Mutating a minibinder against a Bacteroidota outer membrane protein

The target was an outer membrane protein beta-barrel domain-containing protein from Bacteroidota, possibly just one domain of it: MKQTRLLVPWVFYCLLKSVCTFAQQPLPNNTLKLGKHPGSLYFTWGYNRDWYTKSTIHFRNTTTDNYDFTFIKAKAHDRPDLHDFYKLNNLTVPQYDMNIGYFFNDKHDLGIELSWDHLKYIVTDDQIIHVQGQIRGHQIDKDTLVTPDFVHLQHTNGNNYLMLNLVKRQKLWHSKYLDLSGIGKVGAGPLISYTISTVLGNNDEGYFHYHGVVAALSAGLKLDLFKYFFLQTNLQGAWVDYTNTKLGADHQGLATHHFYSLQYIYAFGFNYPIGKL

The starting design was a 69-residue helical minibinder: DLREMLKAILKEMKEKGDFSLFEFSFALSLAMYAIDESEEEGDEEDEEENRRLLRELLRLFFEYWRRNQ

The two are predicted to dock like this:
Amino acid sequence: MKQTRLLVPWVFYCLLKSVCTFAQQPLPNNTLKLGKHPGSLYFTWGYNRDWYTKSTIHFRNTTTDNYDFTFIKAKAHDRPDLHDFYKLNNLTVPQYDMNIGYFFNDKHDLGIELSWDHLKYIVTDDQIIHVQGQIRGHQIDKDTLVTPDFVHLQHTNGNNYLMLNLVKRQKLWHSKYLDLSGIGKVGAGPLISYTISTVLGNNDEGYFHYHGVVAALSAGLKLDLFKYFFLQTNLQGAWVDYTNTKLGADHQGLATHHFYSLQYIYAFGFNYPIGKL
Amino acid sequence: DLREMLKAILKEMKEKGDFSLFEFSFALSLAMYAIDESEEEGDEEDEEENRRLLRELLRLFFEYWRRNQ
């Protein structure tokens, strides 16, 4: 199902409807004088590159199969795809970040934000991993070449962080056309991920479901151009805890692991001051 | 001149028949900023022209959006 294709257009459509209201001819001298620092709504669209710590991954199915084994410190990587990032009909194909947020009417220094970070997490194929446990009654405790027909695990549609963030802005420099600010964020929420896997020949093409939880800190720079447009770059570190990844076509297998991620995010966006209404 | 930059961007968008979300967001910012300046200066002719350009930009976006459904 193409759920993410509908969400991105809907968020963008809602922002455009707000701008359409502004584009109508309000009476200029009849505009209510709001506080000097009214609240400001914003939307971002970004691209990310991701790096992951090694994770120890536990695989278990003792109901419709018979395995209970662990990969010790497995390596994983992202999937770069910048060329699709800018295409309107392919917005959700690459690794992307989407935020909608609001800076409160206190000189826009503090805000809240709902974020959807779409990362891709791929356990690197053909690596040698220490495997411990049992596979269909046979004990294993050795370094093993992990080929894709043995085990393949990827969170590629995706490793998705749905987070509620607190955002702090610190103005660094101001001119007629440009504002430069530092941005800090702290957030947490569920992992709503989509995992594609093969475990002992059993394939799962995946589906969106709750996989666990994530907490993150980020810091970055925001450059506002002509008040409304901005460019932003952030580094985000996250603690990621997968507790509910289903495996196999029958969804009876379970994978669990935790890791830290580092995202390098660069984005553009649009500010909409509420006082414009 | 902000209006001339906006006109150039709109012309390019019409001629290409396509545009990125980046191009649209930037043009939108220019249009809204130009409207703000003309309002502050009290120039009703400039304000009306800038609002017309904004409406044209929005029509272009919705037209292309409908084509890509």

The site was largely hydrophobic. It combined a helical stretch of the target (F12, L16, V19, C20, F22), a strand surface (F229, F268, F270) and loops bearing Y177, F226 and Y228, with lysines at the rim. The binder's second helix lay across the strands and loops, while its third met the helical stretch.

All structures and binding effects here were predicted from modelled interfaces, and none was measured. Each trial mutated the template, meaning the best design up to that point, and was compared with it.

Trial 1 made the mutation S25L in the second helix, where the small, polar serine lay against the target's F229 and F268. Applied to the starting binder, S25L yielded a tighter predicted binder. The leucine kept both neighbors and also reached the target's F270, although the binder's F24 lost touch with the target's F12. A larger nonpolar side chain probably filled this aromatic patch better than a hydroxyl could. S25L entered the template.

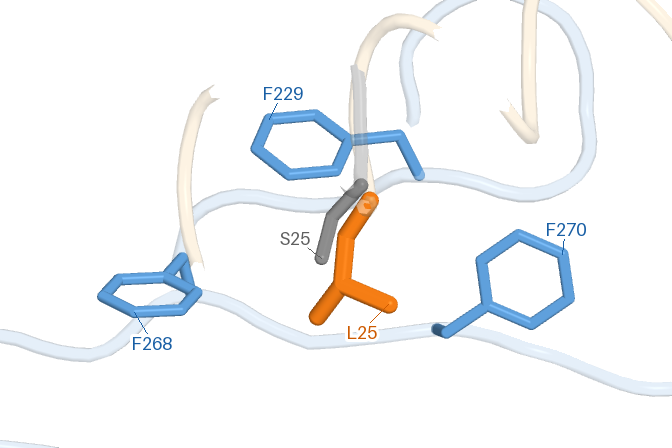
S25L beside the target's F229, F268 and F270, with the old side chain in gray, the new one in orange and target residues in blue. The close-ups each come from a single predicted structure, whose polar contacts are dashed; some don't hold up in repeat predictions, and the text doesn't count them.

Trial 2 combined I9M and L58I. I9, in the first helix, had no lasting target contact, while L58, in the third, rested on the target's V19 and C20. The double variant was predicted to keep the template's affinity. M9 stayed off the target, and I58 exchanged V19 for the target's L16. The binder's F24 regained the target's F12, but its S29 lost hydrogen bonds to the target backbone. Gains and losses may have offset each other, and neither mutation was kept.

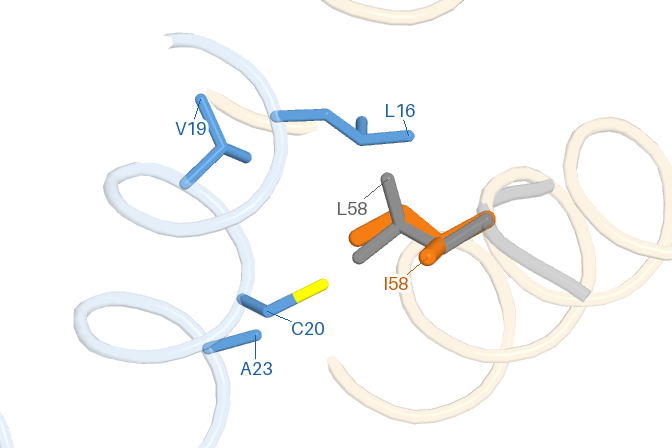
L58I with the target's L16, V19, C20 and A23.

Trial 3 tested F22M in the binder's second helix, where the phenylalanine contacted the target's F229, L231 and F268. Following F22M, the modelled complex was more stable. Methionine retained F229 and F268, left L231 and touched the target's Y86, while the binder's S29 gained a hydrogen bond to the backbone of the target's Y228. Removing a rigid, bulky ring may have let the helix settle more comfortably. F22M was carried forward.

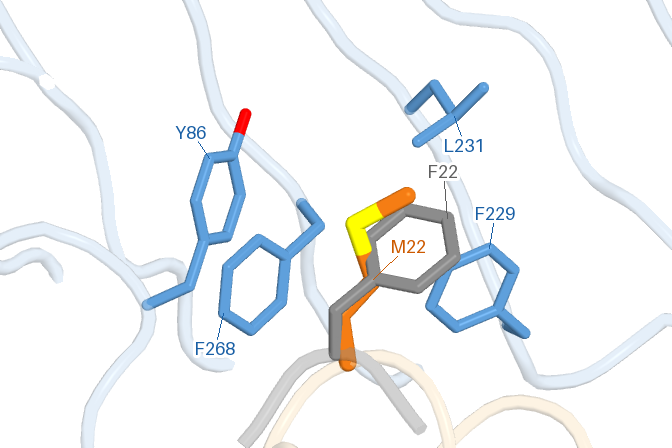
F22M with the target's Y86, F229, L231 and F268.

Trial 4 paired L2P with E39I. L2, at the start of the first helix, leaned on the target's Y177 and F226, and E39, in the second helix, only grazed the target's L27. The pair was likely an improvement in predicted binding. Proline kept the leucine's partners, I39 made no lasting contact, and the binder's W65 picked up the target's L88. Proline is often tolerated at the start of a helix, but the contacts did not clearly explain the gain, and neither mutation could be credited alone. Both joined the template.

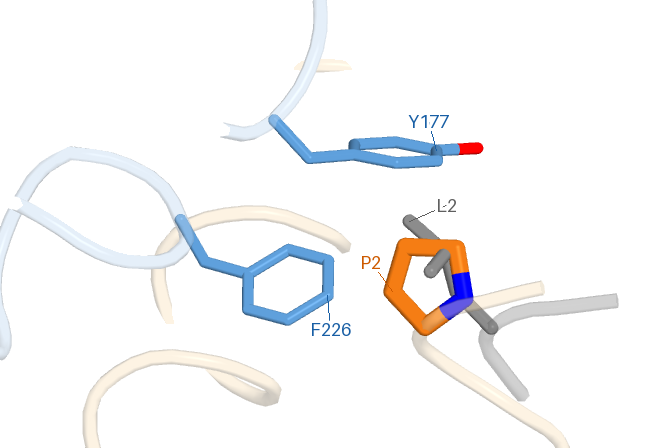
L2P with the target's Y177 and F226.

Trial 5 introduced R66K near the end of the third helix, where the arginine had no regular partner on the target. What the prediction showed was steady binding. Lysine also stayed clear of the target, so exchanging positive side chains presumably left the interface undisturbed. The template retained R66.

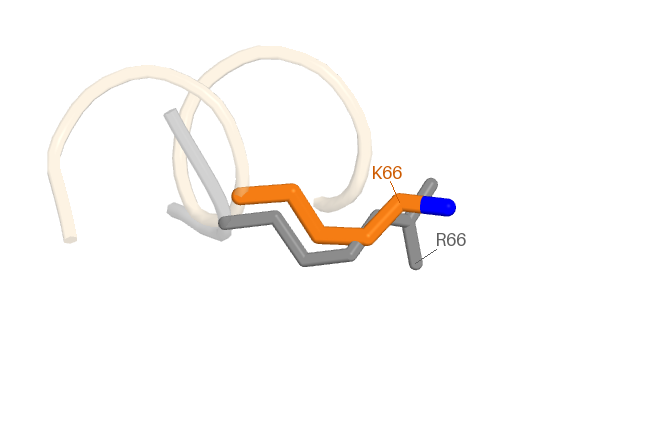
R66K, with no target residue near enough to be drawn.

Trial 6 made P2Y, replacing the proline that sat against the target's Y177 and F226. This yielded a binder computed to be equivalent to the template. Tyrosine met the same residues, and the binder's M32 added a contact with the target's K276. With such different side chains faring alike, position 2 seemed permissive. Proline stayed.

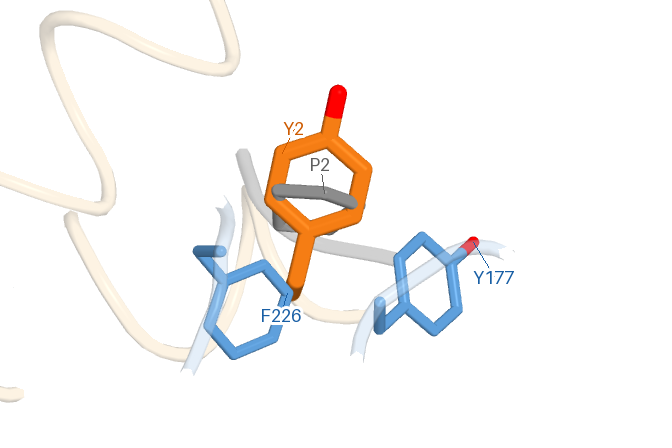
P2Y with the target's Y177 and F226.

Trial 7 tried N68Q near the binder's C terminus, where the asparagine just brushed the target's N89. The N68Q variant was expected to match the template's affinity. Glutamine touched N89 just as lightly, suggesting that a longer amide had little to offer at this edge. It was not adopted.

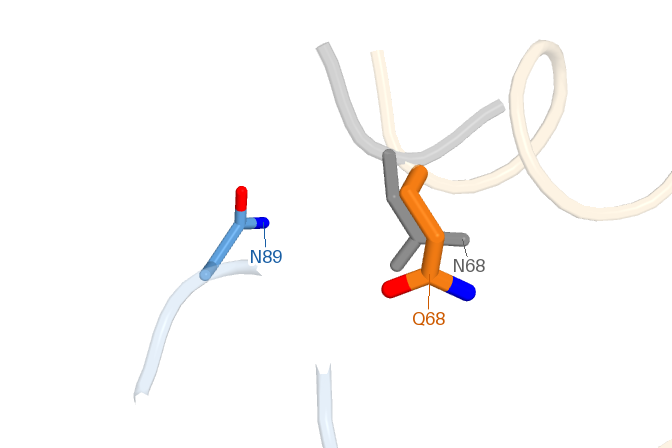
N68Q with the target's N89.

Trial 8 joined N68Q to E63D, also in the third helix. N68 again began with only a glancing contact with the target's N89, and E63 had no persistent contact. Following both mutations, the predicted complex was about equally stable. D63 remained off the target, while Q68 now formed a hydrogen bond to N89. Exposed hydrogen bonds often add little because water can satisfy the same groups, which may have applied here. The template was unchanged.

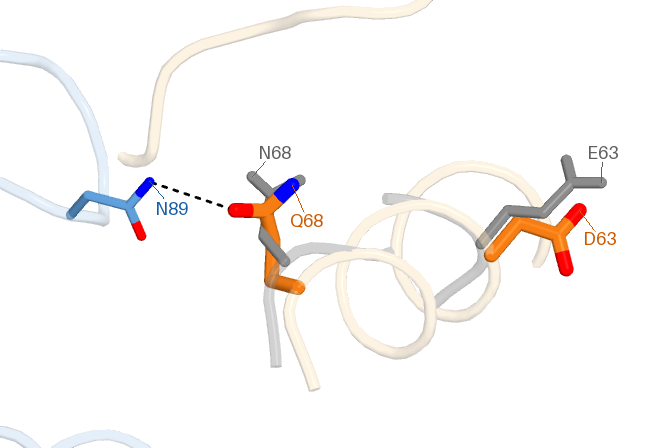
N68Q and E63D with the target's N89.

Trial 9 combined L21F and Y33F in the second helix. L21 contacted the target's F12, L88 and F268. Y33 lay along the target's Y177, F226 and K227 and hydrogen-bonded to the backbone of its K176. In predicted affinity, the pair was likely a wash. F21 traded L88 for the target's F43, and F33 kept the ring contacts without the hydrogen bond. The binder's M32 gained the target's K276, and its S20 left the target's Y86. The hydroxyl at position 33 appeared dispensable, unless the other mutation compensated for it. Neither was retained.

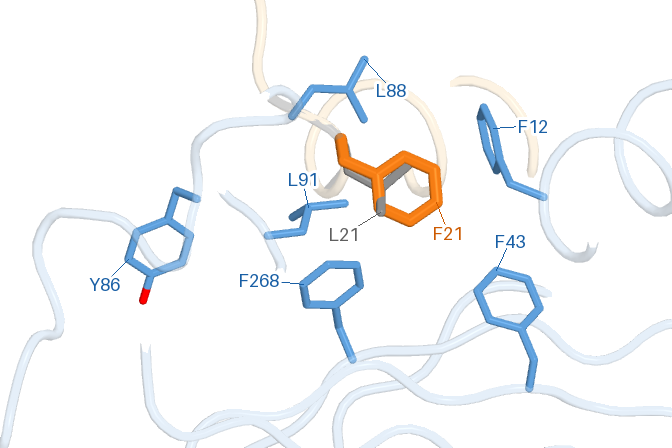
L21F with target residues including F12, F43, L88 and F268.

Trial 10 introduced F24N in the second helix, where the phenylalanine rested on the target's L16. Here the modelling showed looser binding. Asparagine held no lasting contact, and the binder's S20 again left the target's Y86. Since the latter also happened in trial 9 without a net penalty, the likelier cause was the loss of the ring, for which a short, polar amide was a poor substitute beside a leucine. F24 stayed.

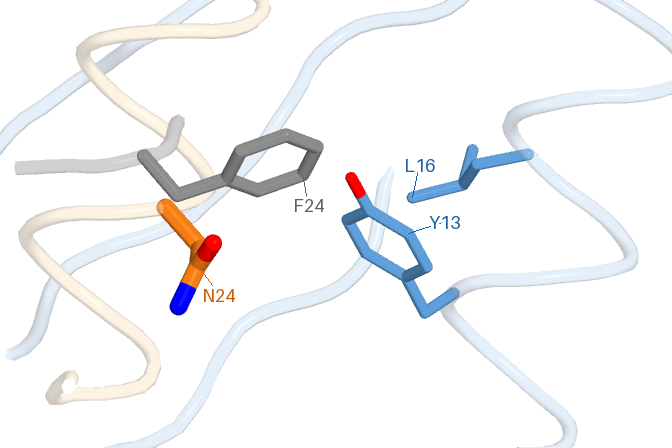
F24N with the target's Y13 and L16.

Trial 11 made Y64N in the third helix, where the tyrosine lay against the target's L88. The mutation yielded a predicted binder on a par with the template. Asparagine only skimmed L88, so the ring's contact probably contributed little, perhaps because other binder residues also covered that leucine. The template kept Y64.

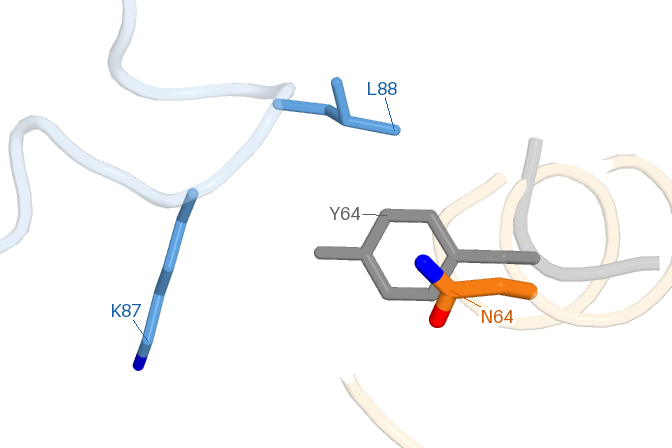
Y64N with the target's K87 and L88.

Trial 12 tested M22A. In the current template, the binder's methionine contacted only the target's F268. The M22A variant was predicted to hold the template's affinity. Alanine still touched F268, and the binder's M32 gained the target's K276. This suggested that the benefit in trial 3 came more from removing phenylalanine than from anything particular to methionine. M22 remained.

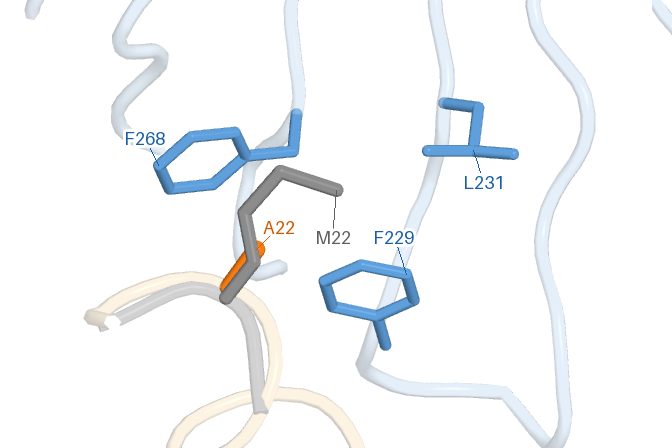
M22A with the target's F229, L231 and F268.

Trial 13 made L30F in the second helix, where the leucine sat against the target's F226. Following L30F, the computed complex was far less stable. Phenylalanine still contacted F226, and the binder's E44 and R55 even gained contacts with the target's L27 and A23, respectively. The contacts alone did not explain so large a drop. The ring may have been too bulky for the space, shifting the binder or straining its helical packing. L30 was retained.

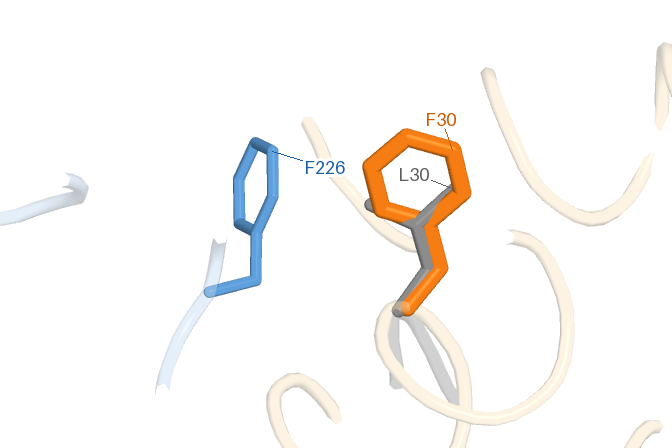
L30F with the target's F226.

Trial 14 tried Y64E, again replacing the tyrosine that lay on the target's L88. By prediction, Y64E was likely a wash. Glutamate made only faint contact with L88, the binder's W65 lost that leucine, and its M32 gained the target's K276. As with asparagine, the result pointed to a peripheral position that tolerated polar side chains. The mutation was not kept.

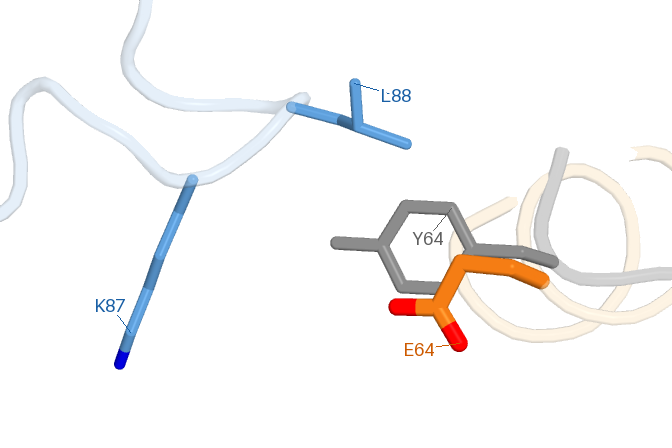
Y64E with the target's K87 and L88.

The best design overall was the template from trial 4, carrying L2P, F22M, S25L and E39I. It had a confidently modelled interface and was predicted to bind far better than the start: DPREMLKAILKEMKEKGDFSLMEFLFALSLAMYAIDESIEEGDEEDEEENRRLLRELLRLFFEYWRRNQ

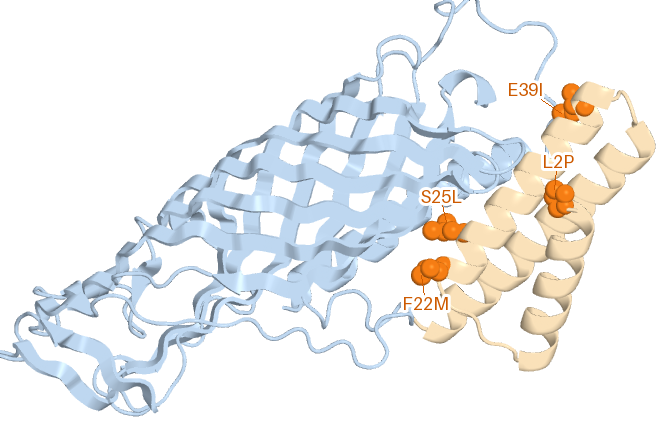
The final complex, with the target in pale blue, the binder in pale orange and the side chains that differ from the start as orange spheres.

For this target, the predictions favor a nonpolar face on the binder's second helix, with side chains sized to fit. They favor leucine over serine at position 25, against the target's F229, F268 and F270, and a hydrophobic residue such as phenylalanine at position 24, against the target's L16. Position 30 suited leucine beside the target's F226, and position 22 accepted methionine or alanine. P2 and I39 were favored as a pair, although tyrosine served equally well at position 2.

Other contacts in the final model were never tested by mutation. The binder's F26, L28 and M32 covered target aromatics, its S29 hydrogen-bonded to the backbone around the target's F226, and its F61 and F62 lay on the target's L16. The binder's D18, D36 and E37 formed salt bridges with target lysines, so acidic side chains look appropriate there.

The predictions argue against a small polar residue at binder position 24, against phenylalanine at 22 and, most strongly, against phenylalanine at 30. The substitutions tried at 63, 64, 66 and 68 made little computed difference, so the fit of the central hydrophobic face looks the more promising place to work.